Designing an antibody Fv against a Psychroflexus acyl carrier protein

The target is an acyl carrier protein from Psychroflexus, or possibly one domain of it.

Target sequence: MKDKLIEEFKDILELEDETIEAESNFRDYDDWDSIAALSVMAYLDSEFNFSIKAEDFKQINTINQLVALMNKNA

Starting Fv, heavy and light variable domains: VH: QVQLVESGGGVVQPGRSLRLSCAASGFTDSINVDHWVRQTTGKGLEWVAIIGGSPTPTYYADSVKGRLTISRDNSKNTLYLQMNSLRVEDTALYYCARGEELGGRRRPGFVIWGQGTMVTVSS VL: DIQMTQSPSTLSASVGDRVTITCRASQSVKGSVAWYQQKPGKAPNLLIYKASNLQSGVPSRFSGSGSGTEFTLTISSLQPDDFATYYCQQQYDLVTFGQGTRVEIK

Here is the predicted structure of the unmutated complex.
């Protein structure tokens, strides 16, 4: 789960030669925007069958927080 | 050639409904993020709604929330805007636009636009 | 809502002039600003994305700069084809367009 999310965030944030740390605030990256947020939420639904509301996603800033939320609701 | 073509515009009375369509052709990717944007002489460009590829999630501008509904049928490569309880201020040229193109890369901005379909709400 | 405020609203210029259009966001949008050109009867055309990246096929006389809350579109030497209306747009938090700047022949 976490490794797949890291790879998807790298693709969305266009991090070709670097990775994103699971504790890093992904909202601080230059390529983060509304399209990135929509792409992440669509990925969660398609890959993990996990639907997240936009208002709940606004509370998530790191991949570790996202994994924790997904595991709690599994 | 990649193309977006809007249709379904017309003249309607306030309180009525109208459904706009946006046909996509020439795209090889089946998953795209799509928008409706409208334009008036008084307000210029105004973003209306966005839809994800699967086809969720959806978001709306506050001015249209609860009255307009964006949707898509991926099997027909068609984007829709269901417009209910239309008001005079909804009078505009309605564009569909696509923020990403072939290859799945996340490109900011709206690269592909249709030519627009006119909606006139008047009594 | 993030508001995008363009200035000036209208600009009169001559061919060969350097033209500068400013867009201010009501809060930080980082680099998530695009610029569009629109001619009467046509759909908008993307010029600049992520504040400073030139879209493919756009002449190099167009450039963008800025980050955070203040952004600039510059045309280094205005050409006859550049008389149009220009819009800034943020997509950091949903999508908002500026009011537009009309560039006219002086």
């Amino acid at each position: 789960m976490k490794d797949k999310l890291i790879e998807e965030f790298k693709d969305i944030l266009e991090l070709e030669d670097e990775t994103i740390e699971a504790e890093s605030n992904f909202r601080d990256y230059d390529d983060w925007d509304s399209i990135a947020a929509l792409s992440v939420m669509a990925y969660l639904d398609s890959e993990f069958n996990f639907s997240i509301k936009a208002e709940d996603f606004k509370q998530i800033n790191t991949i570790n927080q996202l994994v924790a939320l997904m595991n709690k609701n599994a | 050639q990649v193309q977006l073509v809007e249709s379904g515009g017309g003249v309607v009375q306030p309180g009525r409904s109208l459904r706009l369509s946006c046909a996509a052709s020439g795209f090889t990717d089946s998953i795209n993020v799509d928008h409706w944007v409208r334009q008036t002489t008084g307000k210029g460009l105004e973003w209306v709604a966005i839809i994800g590829g699967s086809p969720t999630p959806t978001y709306y501008a506050d001015s249209v929330k609860g009255r307009l509904t964006i949707s898509r049928d991926n099997s027909k490569n068609t984007l829709y805007l269901q417009m209910n309880s239309l008001r005079v201020e909804d009078t505009a040229l309605y564009y569909c636009a696509r923020g990403e193109e072939l290859g799945g890369r996340r490109r900011p901005g709206f690269v592909i636009w249709g030519q627009g379909t006119m909606v006139t709400v008047s009594s | 809502d993030i508001q995008m405020t363009q200035s000036p609203s209208t600009l009169s210029a001559s061919v060969g002039d350097r033209v500068t259009i400013t867009c201010r966001a009501s809060q930080s949008v980082k680099g998530s600003v695009a610029w569009y050109q629109q001619k009467p009867g046509k759909a908008p055309n993307l010029l600049i994305y992520k504040a400073s990246n030139l879209q493919s096929g756009v002449p190099s006389r167009f450039s963008g700069s800025g980050s955070g809350t203040e952004f600039t579109l510059t045309i280094s030497s205005l050409q006859p084809d550049d008389f149009a209306t220009y819009y800034c747009q943020q997509q950091y938090d949903l999508v908002t367009f500026g009011q537009g700047t009309r560039v006219e022949i002086k």

The target site comprises helical residues I12, R27, D28, S34, I35, A36, L38, S39, M41, A42, D45, A54, E55 and K58, and loop residues E14 and Y29 through D33. Binder residues are labelled heavy or light and numbered sequentially along each chain, not by an antibody scheme. All structures and outcomes here come from computer predictions, and none is measured.

Mutant 1. Q: The starting design, our current lead, has no reliable placement on the target. Would S to Y at light position 32, in CDR-L1, leave it binding any differently? A: Yes, more weakly, by prediction. The mutant's placement is also uncertain, so contacts cannot explain the loss.

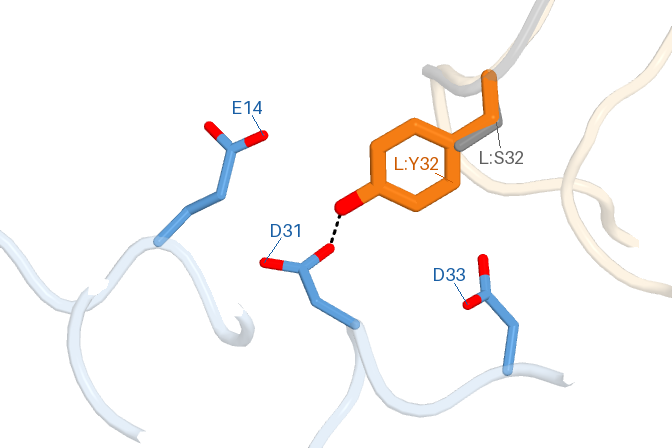
S to Y at light position 32, with the old binder laid onto the new pose, the old side chain gray, the new one orange and target E14, D31 and D33 blue. These views use one predicted model apiece and draw its polar contacts as dashes; the text counts only contacts that most of the models share.

Mutant 2. Q: Light D93, in CDR-L3, has no established partner. Is D to H at this position an improvement over the current lead? A: No, predicted binding is on par. Removing this negative charge does not settle the Fv on the acidic target, and the change is dropped.

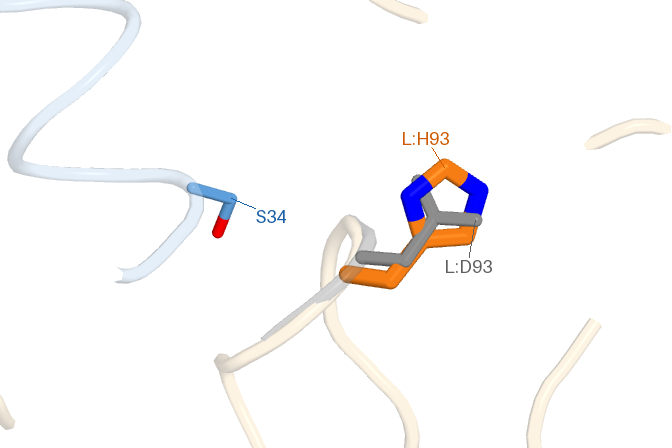
D to H at light position 93, with target S34.

Mutant 3. Q: The contacts of heavy I50, in CDR-H2, are likewise unknown. Does I to R here do anything to binding? A: Yes, it is predicted to weaken it. A long, charged side chain replaces a hydrophobic one, but no trustworthy pose shows why that hurts.

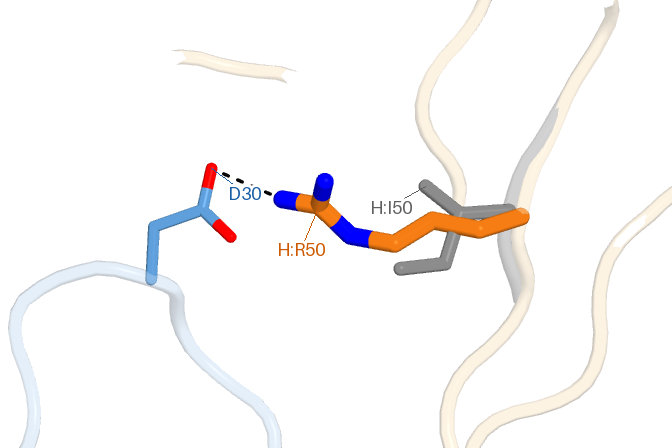
I to R at heavy position 50, with target D30 and the old binder laid onto the new pose.

Mutant 4. Q: Would Q to R at light position 91, a CDR-L3 residue without defined contacts, make the Fv bind any differently? A: No, essentially no differently in the prediction. Despite the added positive charge, the pose stays unresolved.

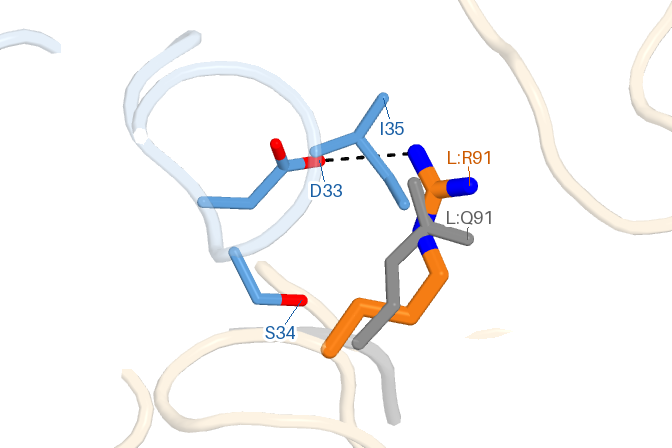
Q to R at light position 91, with target D33, S34 and I35.

Mutant 5. Q: Heavy P108, in CDR-H3, cannot be placed against the target either. Does P to S here improve on the current lead? A: No, the two are computed to be level. Serine allows more backbone freedom than proline, but it makes no consistent contact with the target.

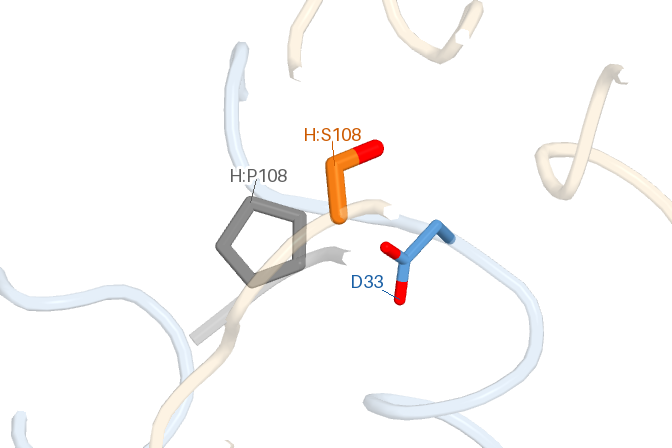
P to S at heavy position 108, with target D33.

Mutant 6. Q: With the partners of light Q91 still undefined, does Q to L at that position affect binding at all? A: Not really, it is predicted to be neutral. Hydrophobic leucine resolves the pose no better than arginine, and the starting design remains the current lead.

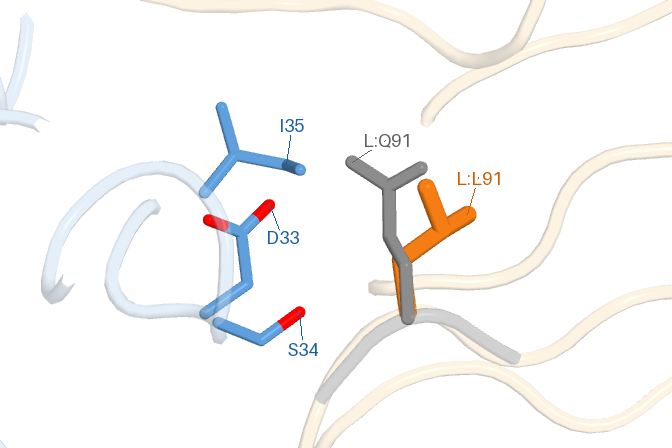
Q to L at light position 91, with target D33, S34 and I35.

Mutant 7. Q: Neither heavy S54 in CDR-H2 nor light L94 in CDR-L3 has known contacts. Would S to T at heavy position 54, with L to A at light position 94, alter binding? A: Yes, predicted binding is stronger, and this mutant becomes the current lead. A pose emerges in which the light A94 backbone hydrogen-bonds to target S34, while heavy T54 only grazes target D45. The smaller alanine may let its loop approach the target, though neither change is tested alone.

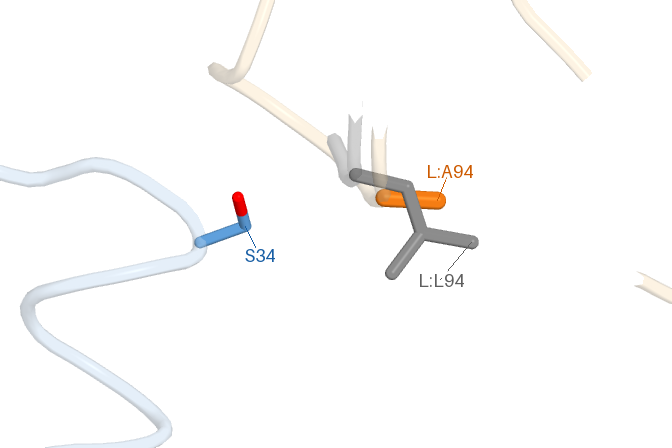
L to A at light position 94, with target S34.

Mutant 8. Q: Heavy I50 now rests against target L38, and light K30, in CDR-L1, hydrogen-bonds to the backbone of target D28. Is I to Y at heavy position 50, with K to Q at light position 30, an improvement? A: No, it is a predicted step backward. Heavy Y50 meets target S34 and L38, and light Q30 bonds to the backbones of target R27 and D28. Heavy V33, E100 and R105 gain packing against target L38, I35 and E14, respectively. These contacts do not explain the loss. Tyrosine's bulk or the missing positive charge could be responsible.

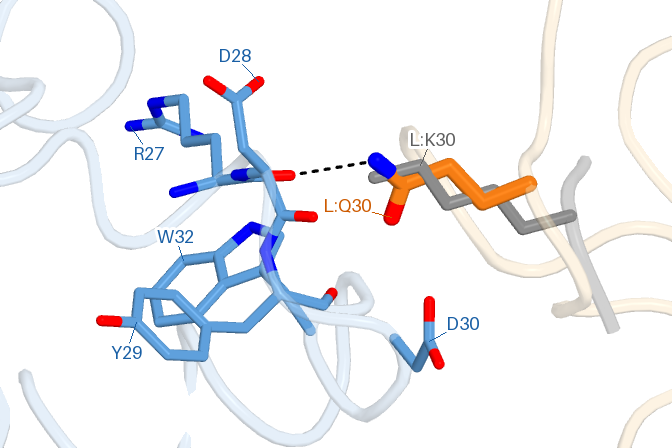
K to Q at light position 30, with target R27, D28, Y29, D30 and W32.

Mutant 9. Q: Light K50, in CDR-L2, forms a salt bridge with target D31. Does K to Q here do anything to binding? A: Yes, it weakens modelled binding. The pose becomes uncertain, probably because neutral glutamine cannot replace the charge pairing with this acidic loop.

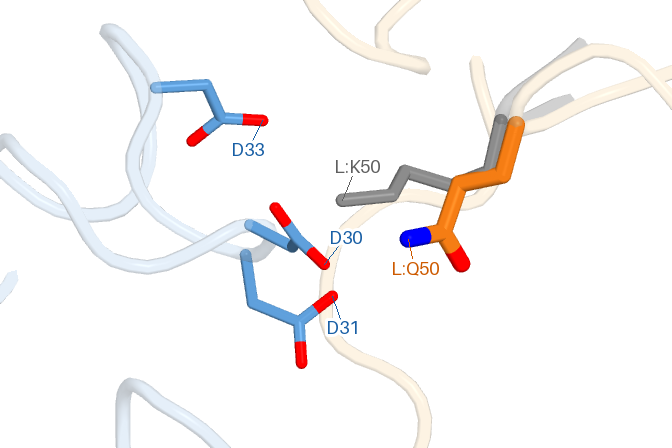
K to Q at light position 50, with target D30, D31 and D33.

Mutant 10. Q: Light Q91 uses its backbone to hydrogen-bond with both the backbone and side chain of target S34. Would Q to E here leave the Fv binding differently? A: Yes, it is expected to bind more weakly. No dependable pose remains, perhaps because nearby target D33 repels the glutamate. Arginine and leucine, tolerated earlier, add no negative charge, although that earlier design has no settled pose to lose.

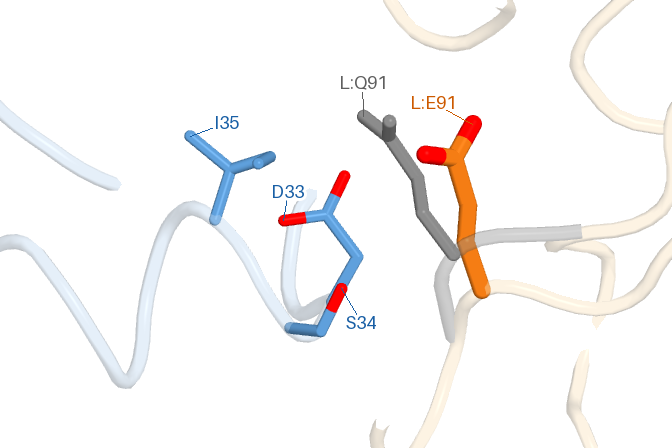
Q to E at light position 91, with target D33, S34 and I35.

Mutant 11. Q: Is K to Y at light position 50, the salt-bridge partner of target D31, an improvement over the current lead? A: No, it is a large step backward in predicted binding. The Fv again loses its defined placement. Both neutral replacements fare poorly, suggesting that the charge matters, and the bulky ring may add a poor fit.

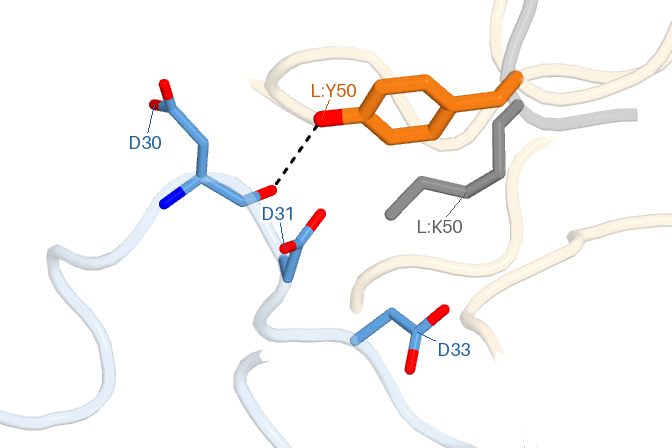
K to Y at light position 50, with target D30, D31 and D33.

Mutant 12. Q: Light V95, in CDR-L3, just brushes target S34. Does V to F here affect binding at all? A: Yes, it greatly strengthens predicted binding, and the change joins the current lead. Light F95 packs against target S34 and I35, the backbones of light Y92 and D93 gain hydrogen bonds to target S34, and heavy R105 meets target E14. Heavy R107 loses its bonds to the backbones of target I12 and D31. The ring plausibly fills space that valine leaves empty and steadies the loop around target S34.

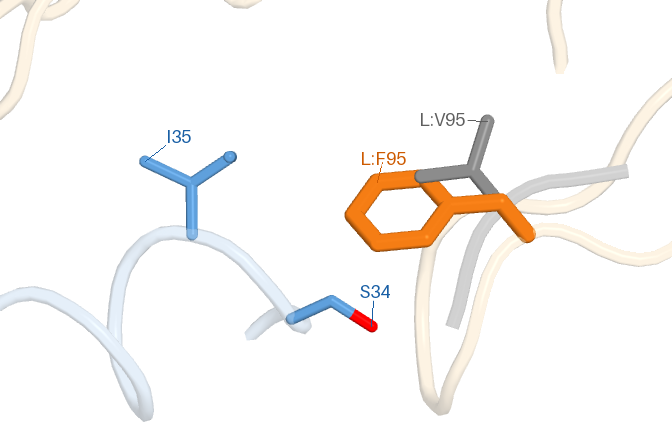
V to F at light position 95, with target S34 and I35.

Mutant 13. Q: Light A94 bonds to target S34 through its backbone. Would A to Q at this position make any difference? A: No, essentially none is predicted, and alanine stays. Light Q94 keeps the same bond, which does not use the side chain. Smallness therefore seems unnecessary here, at least in the current lead.

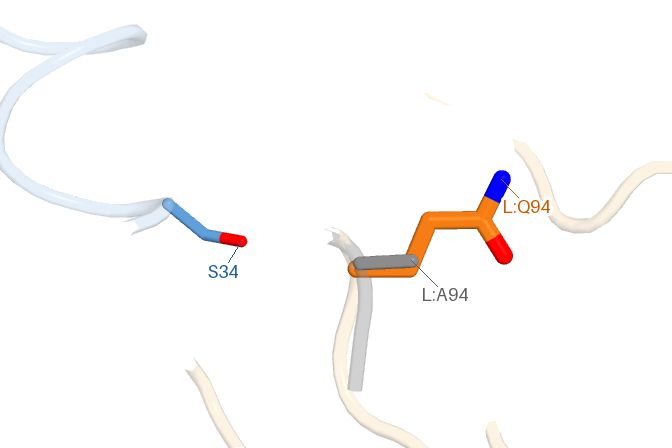
A to Q at light position 94, with target S34.

Mutant 14. Q: Heavy G52, in CDR-H2, has no lasting contact with the target. Is G to H here an improvement? A: Yes, it is a predicted improvement, and this mutant becomes the current lead. Heavy H52 lies against target L38 and A42, so its ring probably covers hydrophobic surface that glycine cannot reach. That apparently outweighs the loss of a salt bridge between heavy R105 and target D11, and of packing by heavy L102 against target L38 and light K30 against target D30.

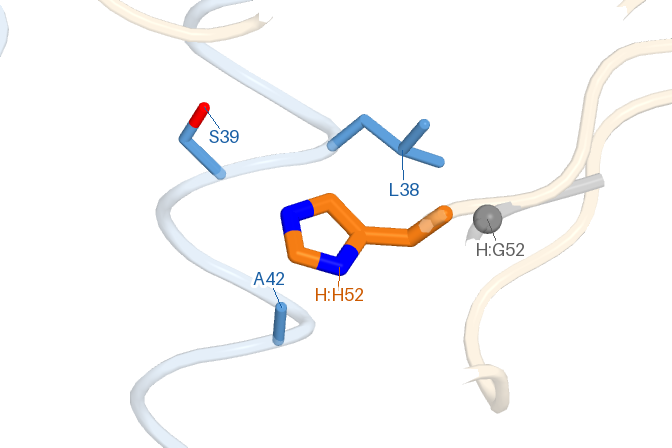
G to H at heavy position 52, with target L38, S39 and A42.

Mutant 15. Q: Heavy P57, in CDR-H2, sits against target L38, M41 and A42. Does P to A here do anything to binding? A: Not really, the computed effect is neutral, and proline is kept. Alanine touches the same residues, suggesting that a small nonpolar side chain is enough.

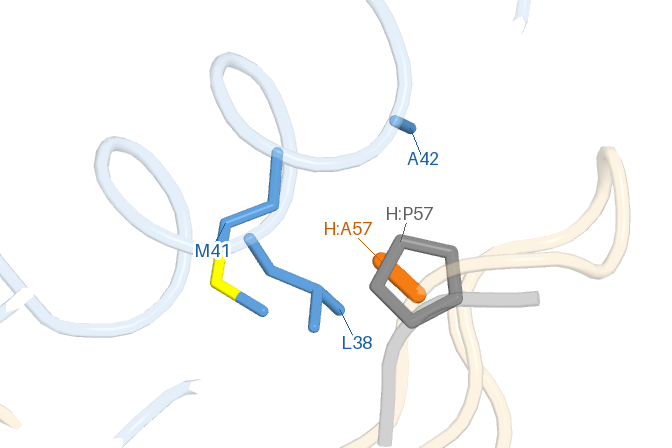
P to A at heavy position 57, with target L38, M41 and A42.

Mutant 16. Q: Heavy P57 covers that same patch, while light Y92, in CDR-L3, leans on target W32 and bonds to target S34 through its backbone. Would P to A at heavy position 57, with Y to H at light position 92, alter binding? A: No, predicted binding is essentially the same, and neither change is kept. Heavy A57 preserves the packing. Light H92 retains the bonds to target S34 and trades packing against target W32 for a hydrogen bond to its backbone, possibly an even exchange.

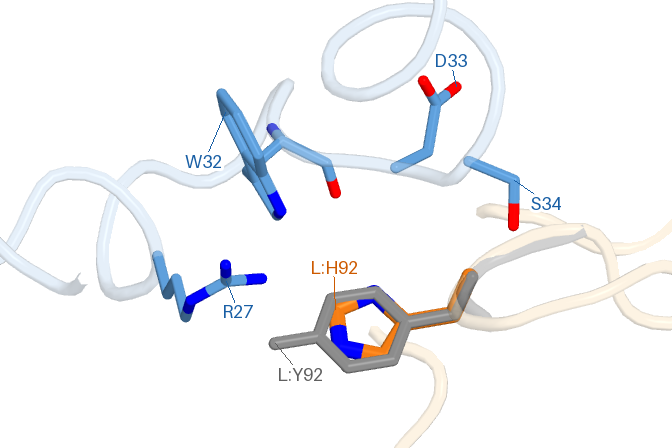
Y to H at light position 92, with target R27, W32, D33 and S34.

The best design overall is mutant 14, with a confidently modelled interface and far better predicted binding than the start. It carries G to H at heavy position 52, S to T at heavy position 54, L to A at light position 94 and V to F at light position 95.

Final sequence: VH: QVQLVESGGGVVQPGRSLRLSCAASGFTDSINVDHWVRQTTGKGLEWVAIIHGTPTPTYYADSVKGRLTISRDNSKNTLYLQMNSLRVEDTALYYCARGEELGGRRRPGFVIWGQGTMVTVSS VL: DIQMTQSPSTLSASVGDRVTITCRASQSVKGSVAWYQQKPGKAPNLLIYKASNLQSGVPSRFSGSGSGTEFTLTISSLQPDDFATYYCQQQYDAFTFGQGTRVEIK

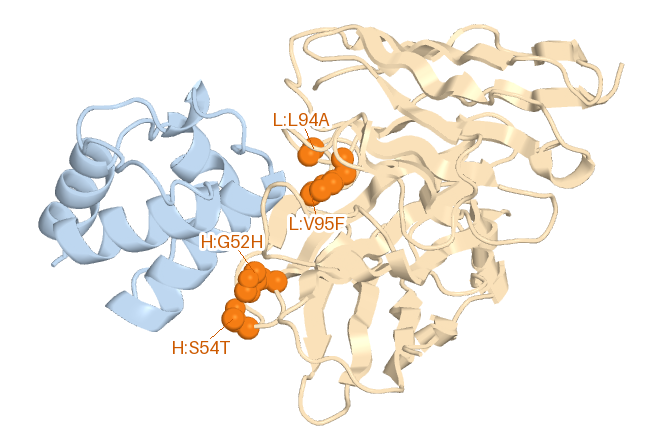
The whole final complex, with the target pale blue, the binder pale orange and the side chains that differ from the start as orange spheres.

What does this target want from a binder? The predictions favor backbone hydrogen bonds from light positions 91 through 94 to target S34, alongside an aromatic side chain at light position 95 against target I35. On the target's hydrophobic L38, M41 and A42, they favor heavy I50, a ring such as histidine at heavy position 52, and proline or alanine at heavy position 57. Light position 94 accepts alanine or glutamine.

They also favor complementary charges, most clearly light K50 opposite target D31. In the final model, heavy R107 pairs with target D33 and again bonds to the backbones of target I12 and D31. Heavy framework K65 pairs with target E55, and light D93 with target K58. These further pairings are not tested in this pose.

The predictions argue against neutralizing light K50, placing an acid at light position 91, and combining heavy Y50 with light Q30. Light Y32 and heavy R50 are also disfavored, though both are tried only before a reliable pose appears.